The surface this antibody covers is largely helical, with hydrophobic patches set among charged side chains. It belongs to a bacterial DUF86 domain-containing protein, and our binder is an Fv, a paired heavy and light variable domain.

Here is the target: MYNRKWKFRVDHILQSIQNIQDYTKSMTFNAFENDRKTVDAVVRNFLIIGEAVKFIPVNVQNRYKDIPWEVMRGMRNVLVHDYDRVKEEVLWETIQLEIQPLIPLLKKILDETDD

And here is the starting design: VH: QVQLEQSGAEVKKPGSSVKVSCKASGPTSKNYYISWVRQAPGQGLEWMGRIDPLFGETNYAQKFQGRVTFTADKSTATSYMELRSLKSEDTAVYYCARPDPEEFDGVMAVWGLGTTVTVSS VL: DIVMTQSPLSLPVIPGEPASISCRSSQSHVDLFGDELLDWYLQKPGQSPQLLIYLASYRASGVPDRFSGSGSGTDFTLTISRVEAEDVGVYYCLQSDTGGLATFGGGTKLEIK

Computed backbone of the complex, before any changes:
């Protein structure tokens, strides 16, 4: 049975989104920005998401255009090169507004792509 | 299916610069790095660096830091390697390489045919 | 500053027999997913290099199953279970790091006896 490398990366994205949600569950922004351990854990999971996107084939990205692949990869580049300049407010807004809608879209990839 | 078309052979004098192009044809991929590798006559492969065409991010091997510049033009799917202050030791075949956009098998799955650069006085 | 040691430099083989090529890197490089950042390439005479193995053990598309990669940390091996005449050429390992840099090994020339 062939092991599809890029599908594991989709699973990694899903797990990282779940981790971010679990880490920030029931927090206020004030609690989040003052919890350096949680902020660092969230940043690590966004880095994982951005790195994983690099393994997703172009034909998959083109088939699932509702997923903002370039934005997800762009967050990784900002965090790698300008981490000190990324405000906890931007991370918080991304967590609150942008990551949950990705979950059903990513699960659809796994459900529709049989080997 | 994706192919990398490189510019033609060049003969250069010491002290000058060379700019080699690498154009992707077929399925495009704007999210993946383009790597540059050279091979002097009778020698092994030497990794020079890479560029992310989407963001313009570059990484250069220490040996070439300060002498090489990678650029990319997304509208033409073309990447460029410019090597300055050429020496006879820079005589080599210069390759570009990239991932396969239809099935990701690694960072250098698709290779150009190479561009021969000869530096002689 | 990755330093690669590849051995042997020359590997004469008899068709049908196995072959093994070794790479050692100066330090371990593993990505965020736990994969070893070590690849293997073949350059046949007069051709561009071609990818054989990526992330230490995964065969690239179209590579025969007689090629396999193994190892972890700093020690890696490419194995050809039964060498064929078409396998002649120079084999290179490539060690990458997580910072976007990479280094080739010195190469192993595989020849038919």

Every structure is computed, and every statement about binding is drawn from those models, with no experiment behind it. Numbering runs sequentially along each chain, without an antibody scheme. Binder residues are always called heavy or light, and the others belong to the target.

At the outset, the heavy chain reaches across V58 and the helix running from E70 to N77. The light chain covers the region around I48 and F55, together with the basic K5 and R9. A script chooses the changes, and each round is compared with the current lead.

We begin with heavy L54R, which is predicted to diminish binding sharply. The leucine in CDR-H2 rests against E70, and with arginine there the complex cannot be placed reliably. Arginine might pair with E70, but R73 is also nearby, so added bulk and charge repulsion are plausible causes. We keep the starting design.

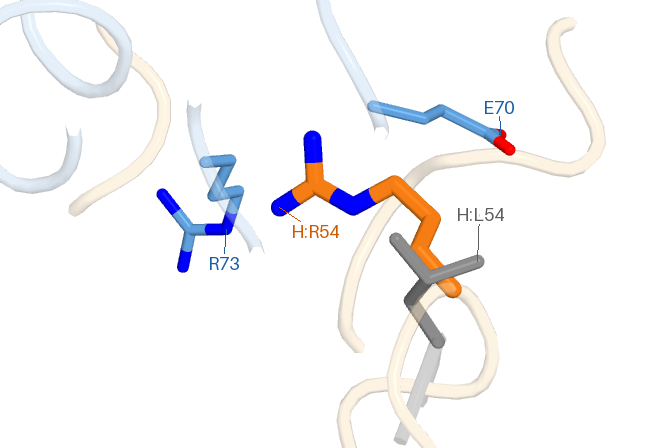
Heavy L54R is shown near the target's E70 and R73, with the old side chain gray, the new one orange and target residues blue. These views use one predicted model apiece and draw its polar contacts as dashes; the description keeps to bonds found in a majority of the models.

Round two combines heavy N31Q, light L32R and light F33V, and predicted binding is greatly diminished. Heavy N31 had hydrogen-bonded to Q61 and R73. Light L32 had covered L47, I48 and E51, while light F33 had nestled among R9, H12, I48, E51, A52 and F55. No dependable model emerges. Putting a charge and a smaller side chain on this partly hydrophobic patch looks costly, though we cannot divide the blame.

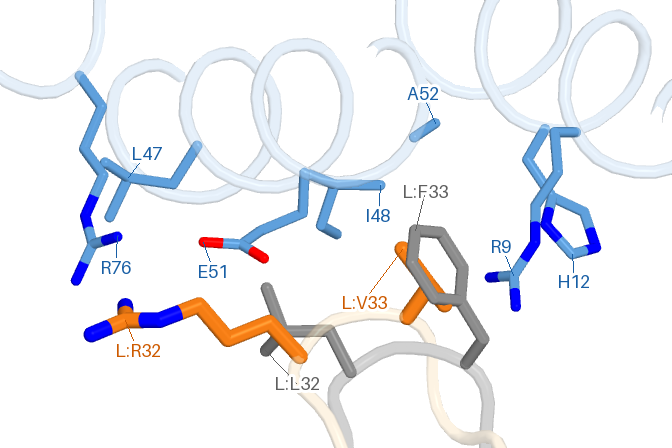
Light F33V and L32R appear with the target's R9, H12, L47, I48, E51 and A52.

Round three tries light F33E alone. It too is predicted to diminish binding severely, and leaves the binder's position uncertain. Glutamate could in principle pair with R9, but it removes the ring from I48, A52 and F55 and brings a negative charge near E51. The site seems to need a broad nonpolar face.

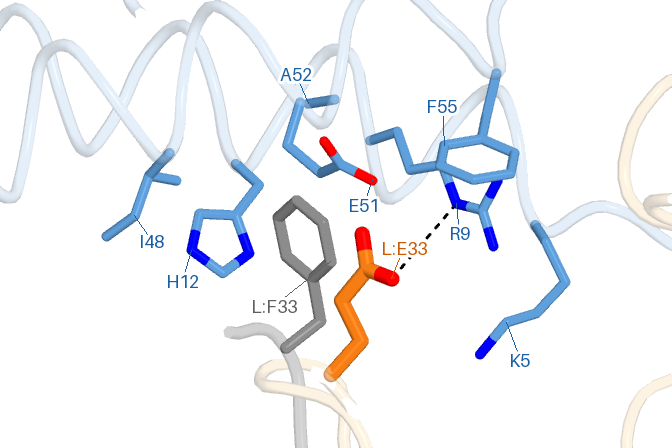
Light F33E is drawn among the target's R9, H12, I48, E51, A52 and F55.

In round four, heavy F104M is predicted to boost binding. This CDR-H3 position lies against F55 both before and after, so the contacts alone do not explain the gain. Perhaps flexible methionine fits the target's ring more comfortably. This variant becomes the current lead.

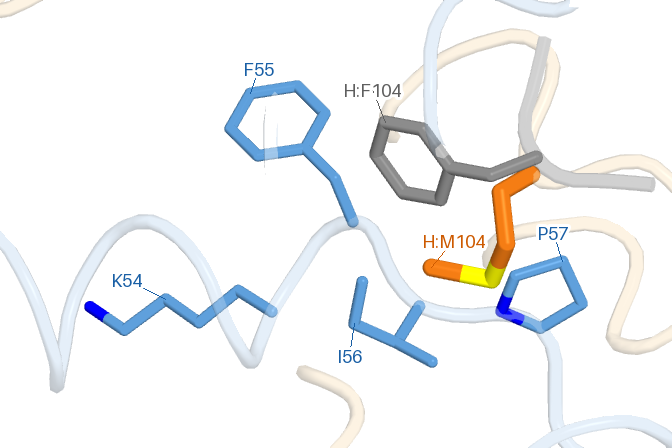
Heavy F104M is seen beside the target's K54, F55, I56 and P57.

Next come heavy Y32F and light F33W, together predicted to diminish binding. Heavy position 32 stays against V58 without its hydroxyl. The tryptophan keeps the phenylalanine's neighbours and adds a hydrogen bond to H12, while light D31 gains a salt bridge to R9. These contacts give no clear reason for the decline, and we drop both changes.

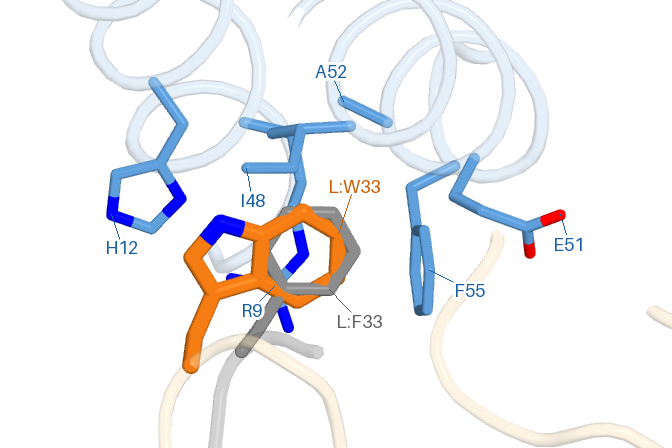
Light F33W is shown with the target's R9, H12, I48, E51, A52 and F55.

With heavy Y32L, D52W and E102I, round six is predicted to diminish binding drastically. In the current lead, heavy Y32 touches V58, heavy D52 forms a salt bridge with R73, and heavy E102 grazes P57 and N59. The variant has no trustworthy placement. Tryptophan may crowd R73, but any of the changes could contribute.

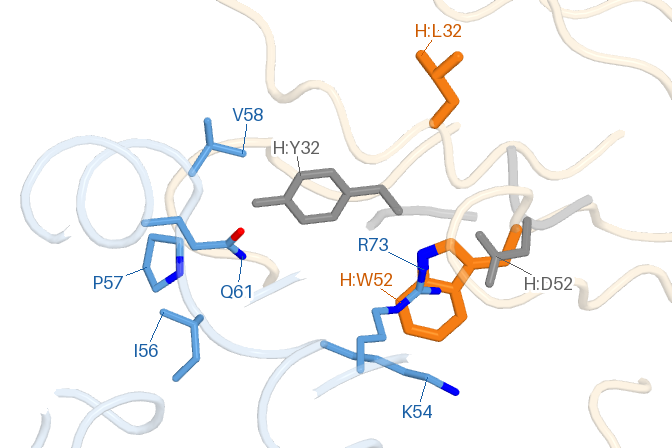
Heavy D52W and Y32L, laid onto the earlier design's pose, appear near the target's K54, V58, Q61 and R73.

Round seven brings heavy K30N, D52L and E102Y, and predicted binding is about the same. Heavy position 30 makes no lasting contact either way. Leucine gives up the salt bridge and only brushes R73, while tyrosine settles against N59. Either that bridge is dispensable or the new contact offsets its loss. The current lead stands.

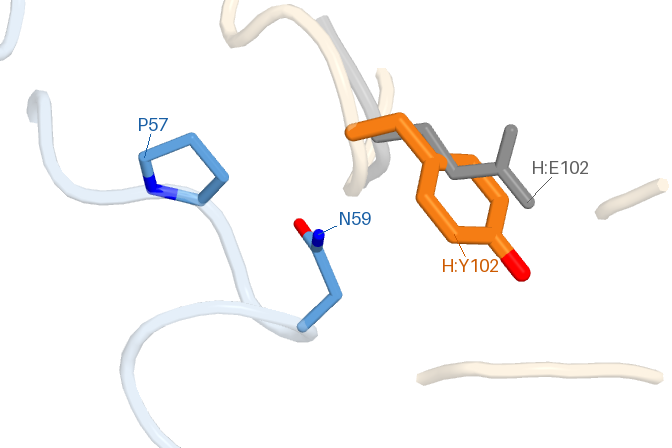
Heavy E102Y is drawn beside the target's P57 and N59.

Heavy P101Q, in round eight, leaves predicted binding essentially unchanged. Proline leans on V58 and shares a backbone hydrogen bond with it. Glutamine loses the packing but bonds to the backbones of both V58 and N59, as suits a residue with the backbone NH that proline lacks. The trade appears even, and it is not kept.

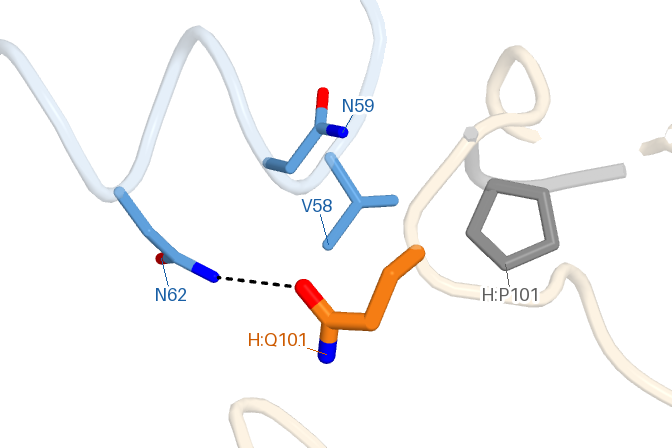
Heavy P101Q is shown near the target's V58, N59 and N62.

Round nine makes heavy K30E, N31E and Y33Q, which are predicted to diminish binding substantially. Heavy position 30 remains unengaged, and heavy position 33 loses its faint contact with K54 and R73. Heavy N31 had bonded to R73 through the backbone, whereas the glutamate presses against the like charge of E70. Heavy D52 also loses its bridge to R73. Repulsion is a likely contributor, although it is not tested alone.

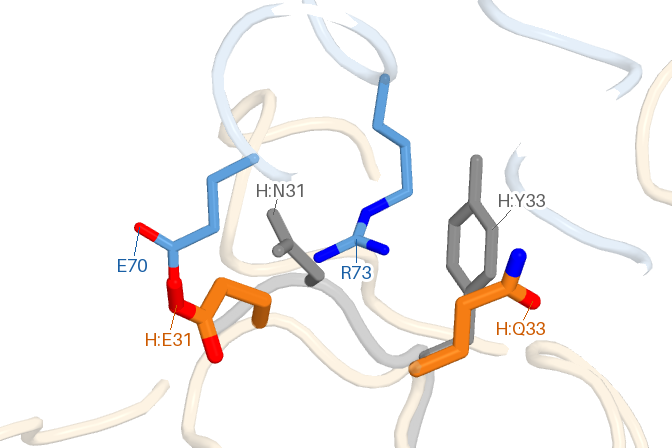
Heavy N31E and Y33Q appear with the target's E70 and R73, the old binder laid onto the new pose.

In round ten, heavy K30Y, Y32Q and P101H are predicted to boost binding. Heavy Y30 finds no regular partner, heavy Q32 stays against V58, and heavy H101 bonds backbone to backbone with V58 and N59. Elsewhere, heavy D105 comes to rest on K54 and light Y54 hydrogen-bonds to N3, while light L32 leaves I48. The interface seems to resettle, and no single change can take the credit. All three enter the current lead.

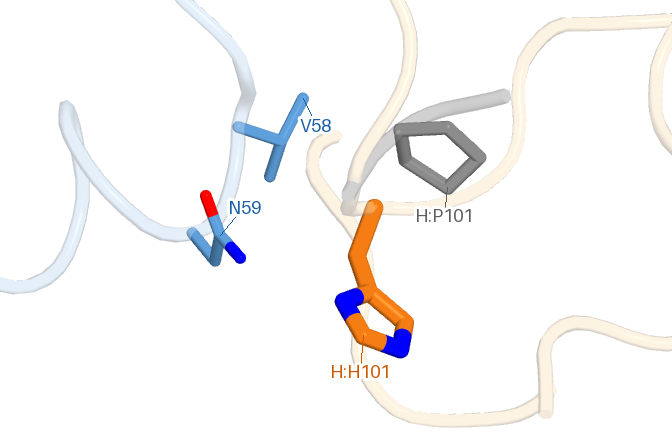
Heavy P101H is seen alongside the target's V58 and N59.

Round eleven introduces heavy E102V, light D35M and light L55E, and binding is predicted to be much diminished. Heavy E102 had only skimmed P57 and N59. Light D35, however, had salt bridges to K5 and R9 and touched F55, and light L55 lay against K5 and F55. The new arrangement is unresolved, but removing a charge partner while putting an acid beside F55 could well spoil this patch.

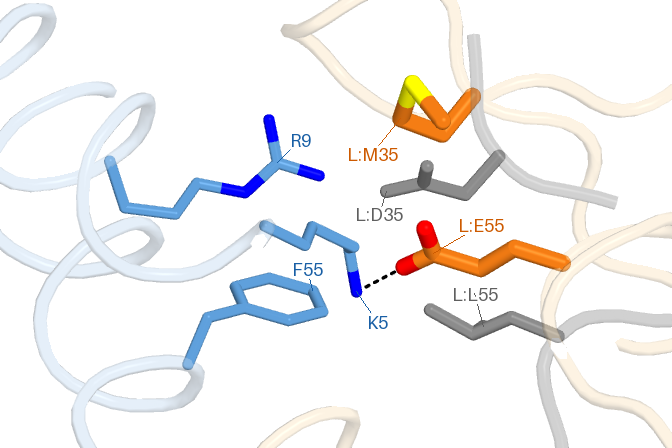
Light L55E and D35M are drawn with the target's K5, R9 and F55.

Round twelve takes light F33W by itself, with little change in predicted binding. The larger ring gains a hydrogen bond to H12 but loses I48. Light Y54 now leans on N3, while heavy N31 loses its packing with E70 and light D35 with F55. Tryptophan seems tolerated without offering an advantage, so phenylalanine stays.

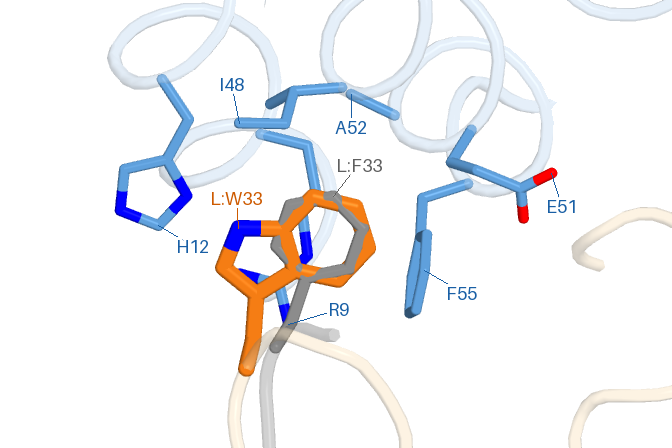
Light F33W sits among the target's R9, H12, I48, E51, A52 and F55.

For round thirteen we have heavy H101Q and light Y54K, and the pair is predicted to boost binding. Glutamine preserves the backbone bonds to V58 and N59. At the light framework position, a hydrogen bond to N3 gives way to lysine lying against Y2. Heavy Y33 gains contact with K54 and heavy F55 with R73, although heavy S29 leaves V58 and heavy R50 approaches the like-charged K54. Better overall seating may explain the gain, but neither change is isolated here. Both join the current lead.

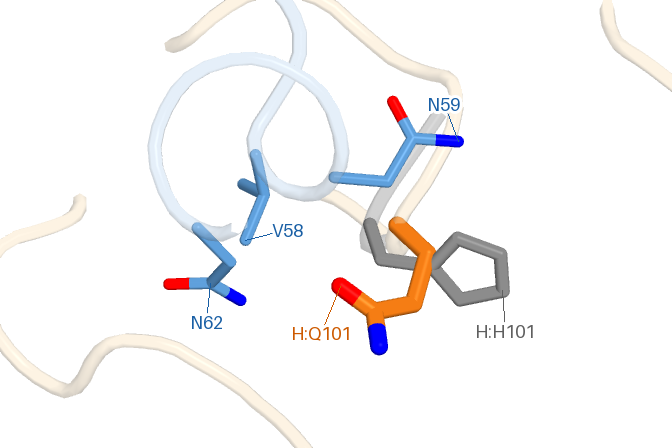
Heavy H101Q is shown next to the target's V58, N59 and N62.

Heavy F55Y and light Y58A, in round fourteen, are predicted to diminish binding. The heavy ring shifts from R73 and G74 to G74 and N77. Alanine gives up the light tyrosine's hold on M1, Y2 and K5. Heavy E57 also loses its salt bridge to R76, heavy Y33 leaves K54, and heavy M104 leaves Y2. Both ends of the interface appear to loosen, and we keep neither change.

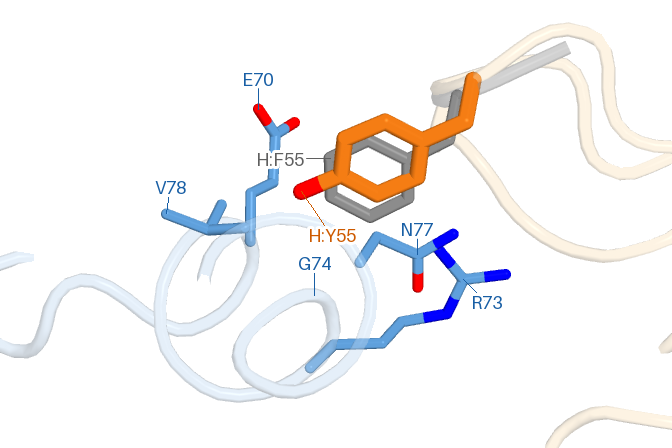
Heavy F55Y appears near the target's R73, G74 and N77.

Round fifteen combines heavy Q32F, heavy D105W and light F33W, and is predicted to diminish binding considerably. Heavy position 32 still touches V58, and the light tryptophan again trades I48 for a bond to H12. Heavy W105 keeps the backbone bond and packing with K54, but can only lean on R73, where aspartate formed a salt bridge. Heavy N31 switches its hydrogen bond from E70 to Q61, and heavy Y33 loses K54. The missing charge is one suspect.

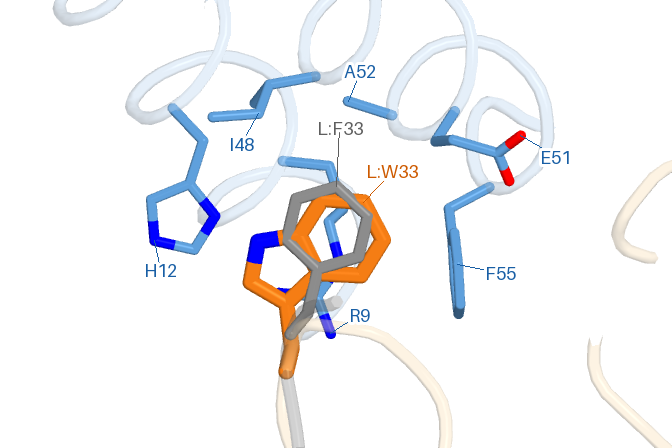
Light F33W is drawn against the target's R9, H12, I48, E51, A52 and F55.

Round sixteen uses just heavy D105W and light F33W, and predicted binding is again steeply diminished. Both tryptophans sit as before, and the bridge from heavy position 105 to R73 is again absent. Heavy Y33 and R50 move off K54, and heavy F55 off R73. So heavy Q32F is not needed for the decline. Since light F33W was neutral on an earlier lead, heavy D105W is the likelier cause, though the two may interact.

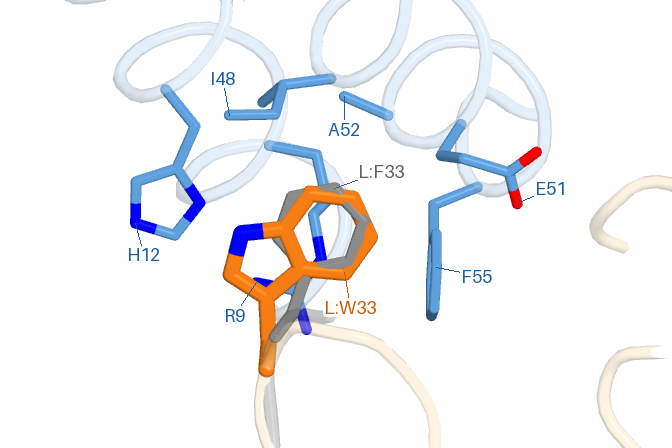
Light F33W is pictured with the target's R9, H12, I48, E51, A52 and F55.

The best design overall is therefore the one from round thirteen. It carries heavy K30Y, Y32Q, P101Q and F104M with light Y54K. Its interface is modelled with confidence, and it is predicted to bind far better than the start.

Here is its sequence: VH: QVQLEQSGAEVKKPGSSVKVSCKASGPTSYNQYISWVRQAPGQGLEWMGRIDPLFGETNYAQKFQGRVTFTADKSTATSYMELRSLKSEDTAVYYCARPDQEEMDGVMAVWGLGTTVTVSS VL: DIVMTQSPLSLPVIPGEPASISCRSSQSHVDLFGDELLDWYLQKPGQSPQLLIKLASYRASGVPDRFSGSGSGTDFTLTISRVEAEDVGVYYCLQSDTGGLATFGGGTKLEIK

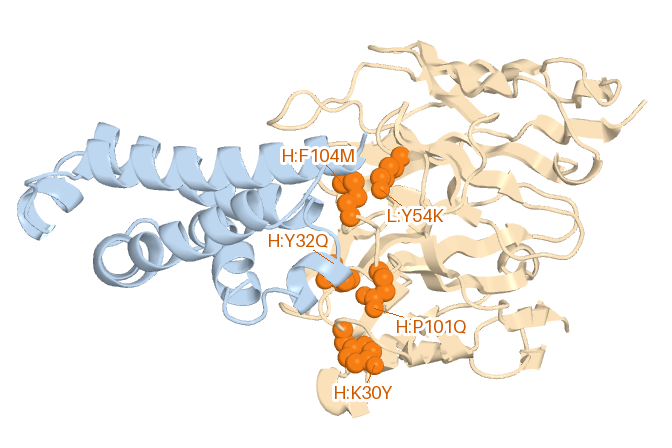
The whole final complex shows the target in pale blue and the binder in pale orange, with orange spheres marking side chains that differ from the start.

So what does this target want? On the light side, the predictions favor an aromatic ring at position 33 among I48, A52 and F55, with leucine beside it at 32. They also favor aspartate at light 35 facing K5 and R9, leucine at light 55 against F55, and tyrosine at light 58 over the target's N-terminus, though these were only changed in combinations.

On the heavy side, they favor methionine at 104 against F55, leucine at 54 beside E70, and a backbone at 101 that can bond with V58 and N59. An acid at heavy 105, by K54 and R73, appears more valuable than the one at heavy 52. Heavy F55 and E57 complete the modelled grip on R73, G74 and R76.

The predictions argue against glutamate at light 33 and arginine at heavy 54 and, less directly, against an acid at heavy 31 beside E70 or tryptophan at heavy 105. They favor keeping nonpolar surfaces covered and matching each charge to its whole neighbourhood.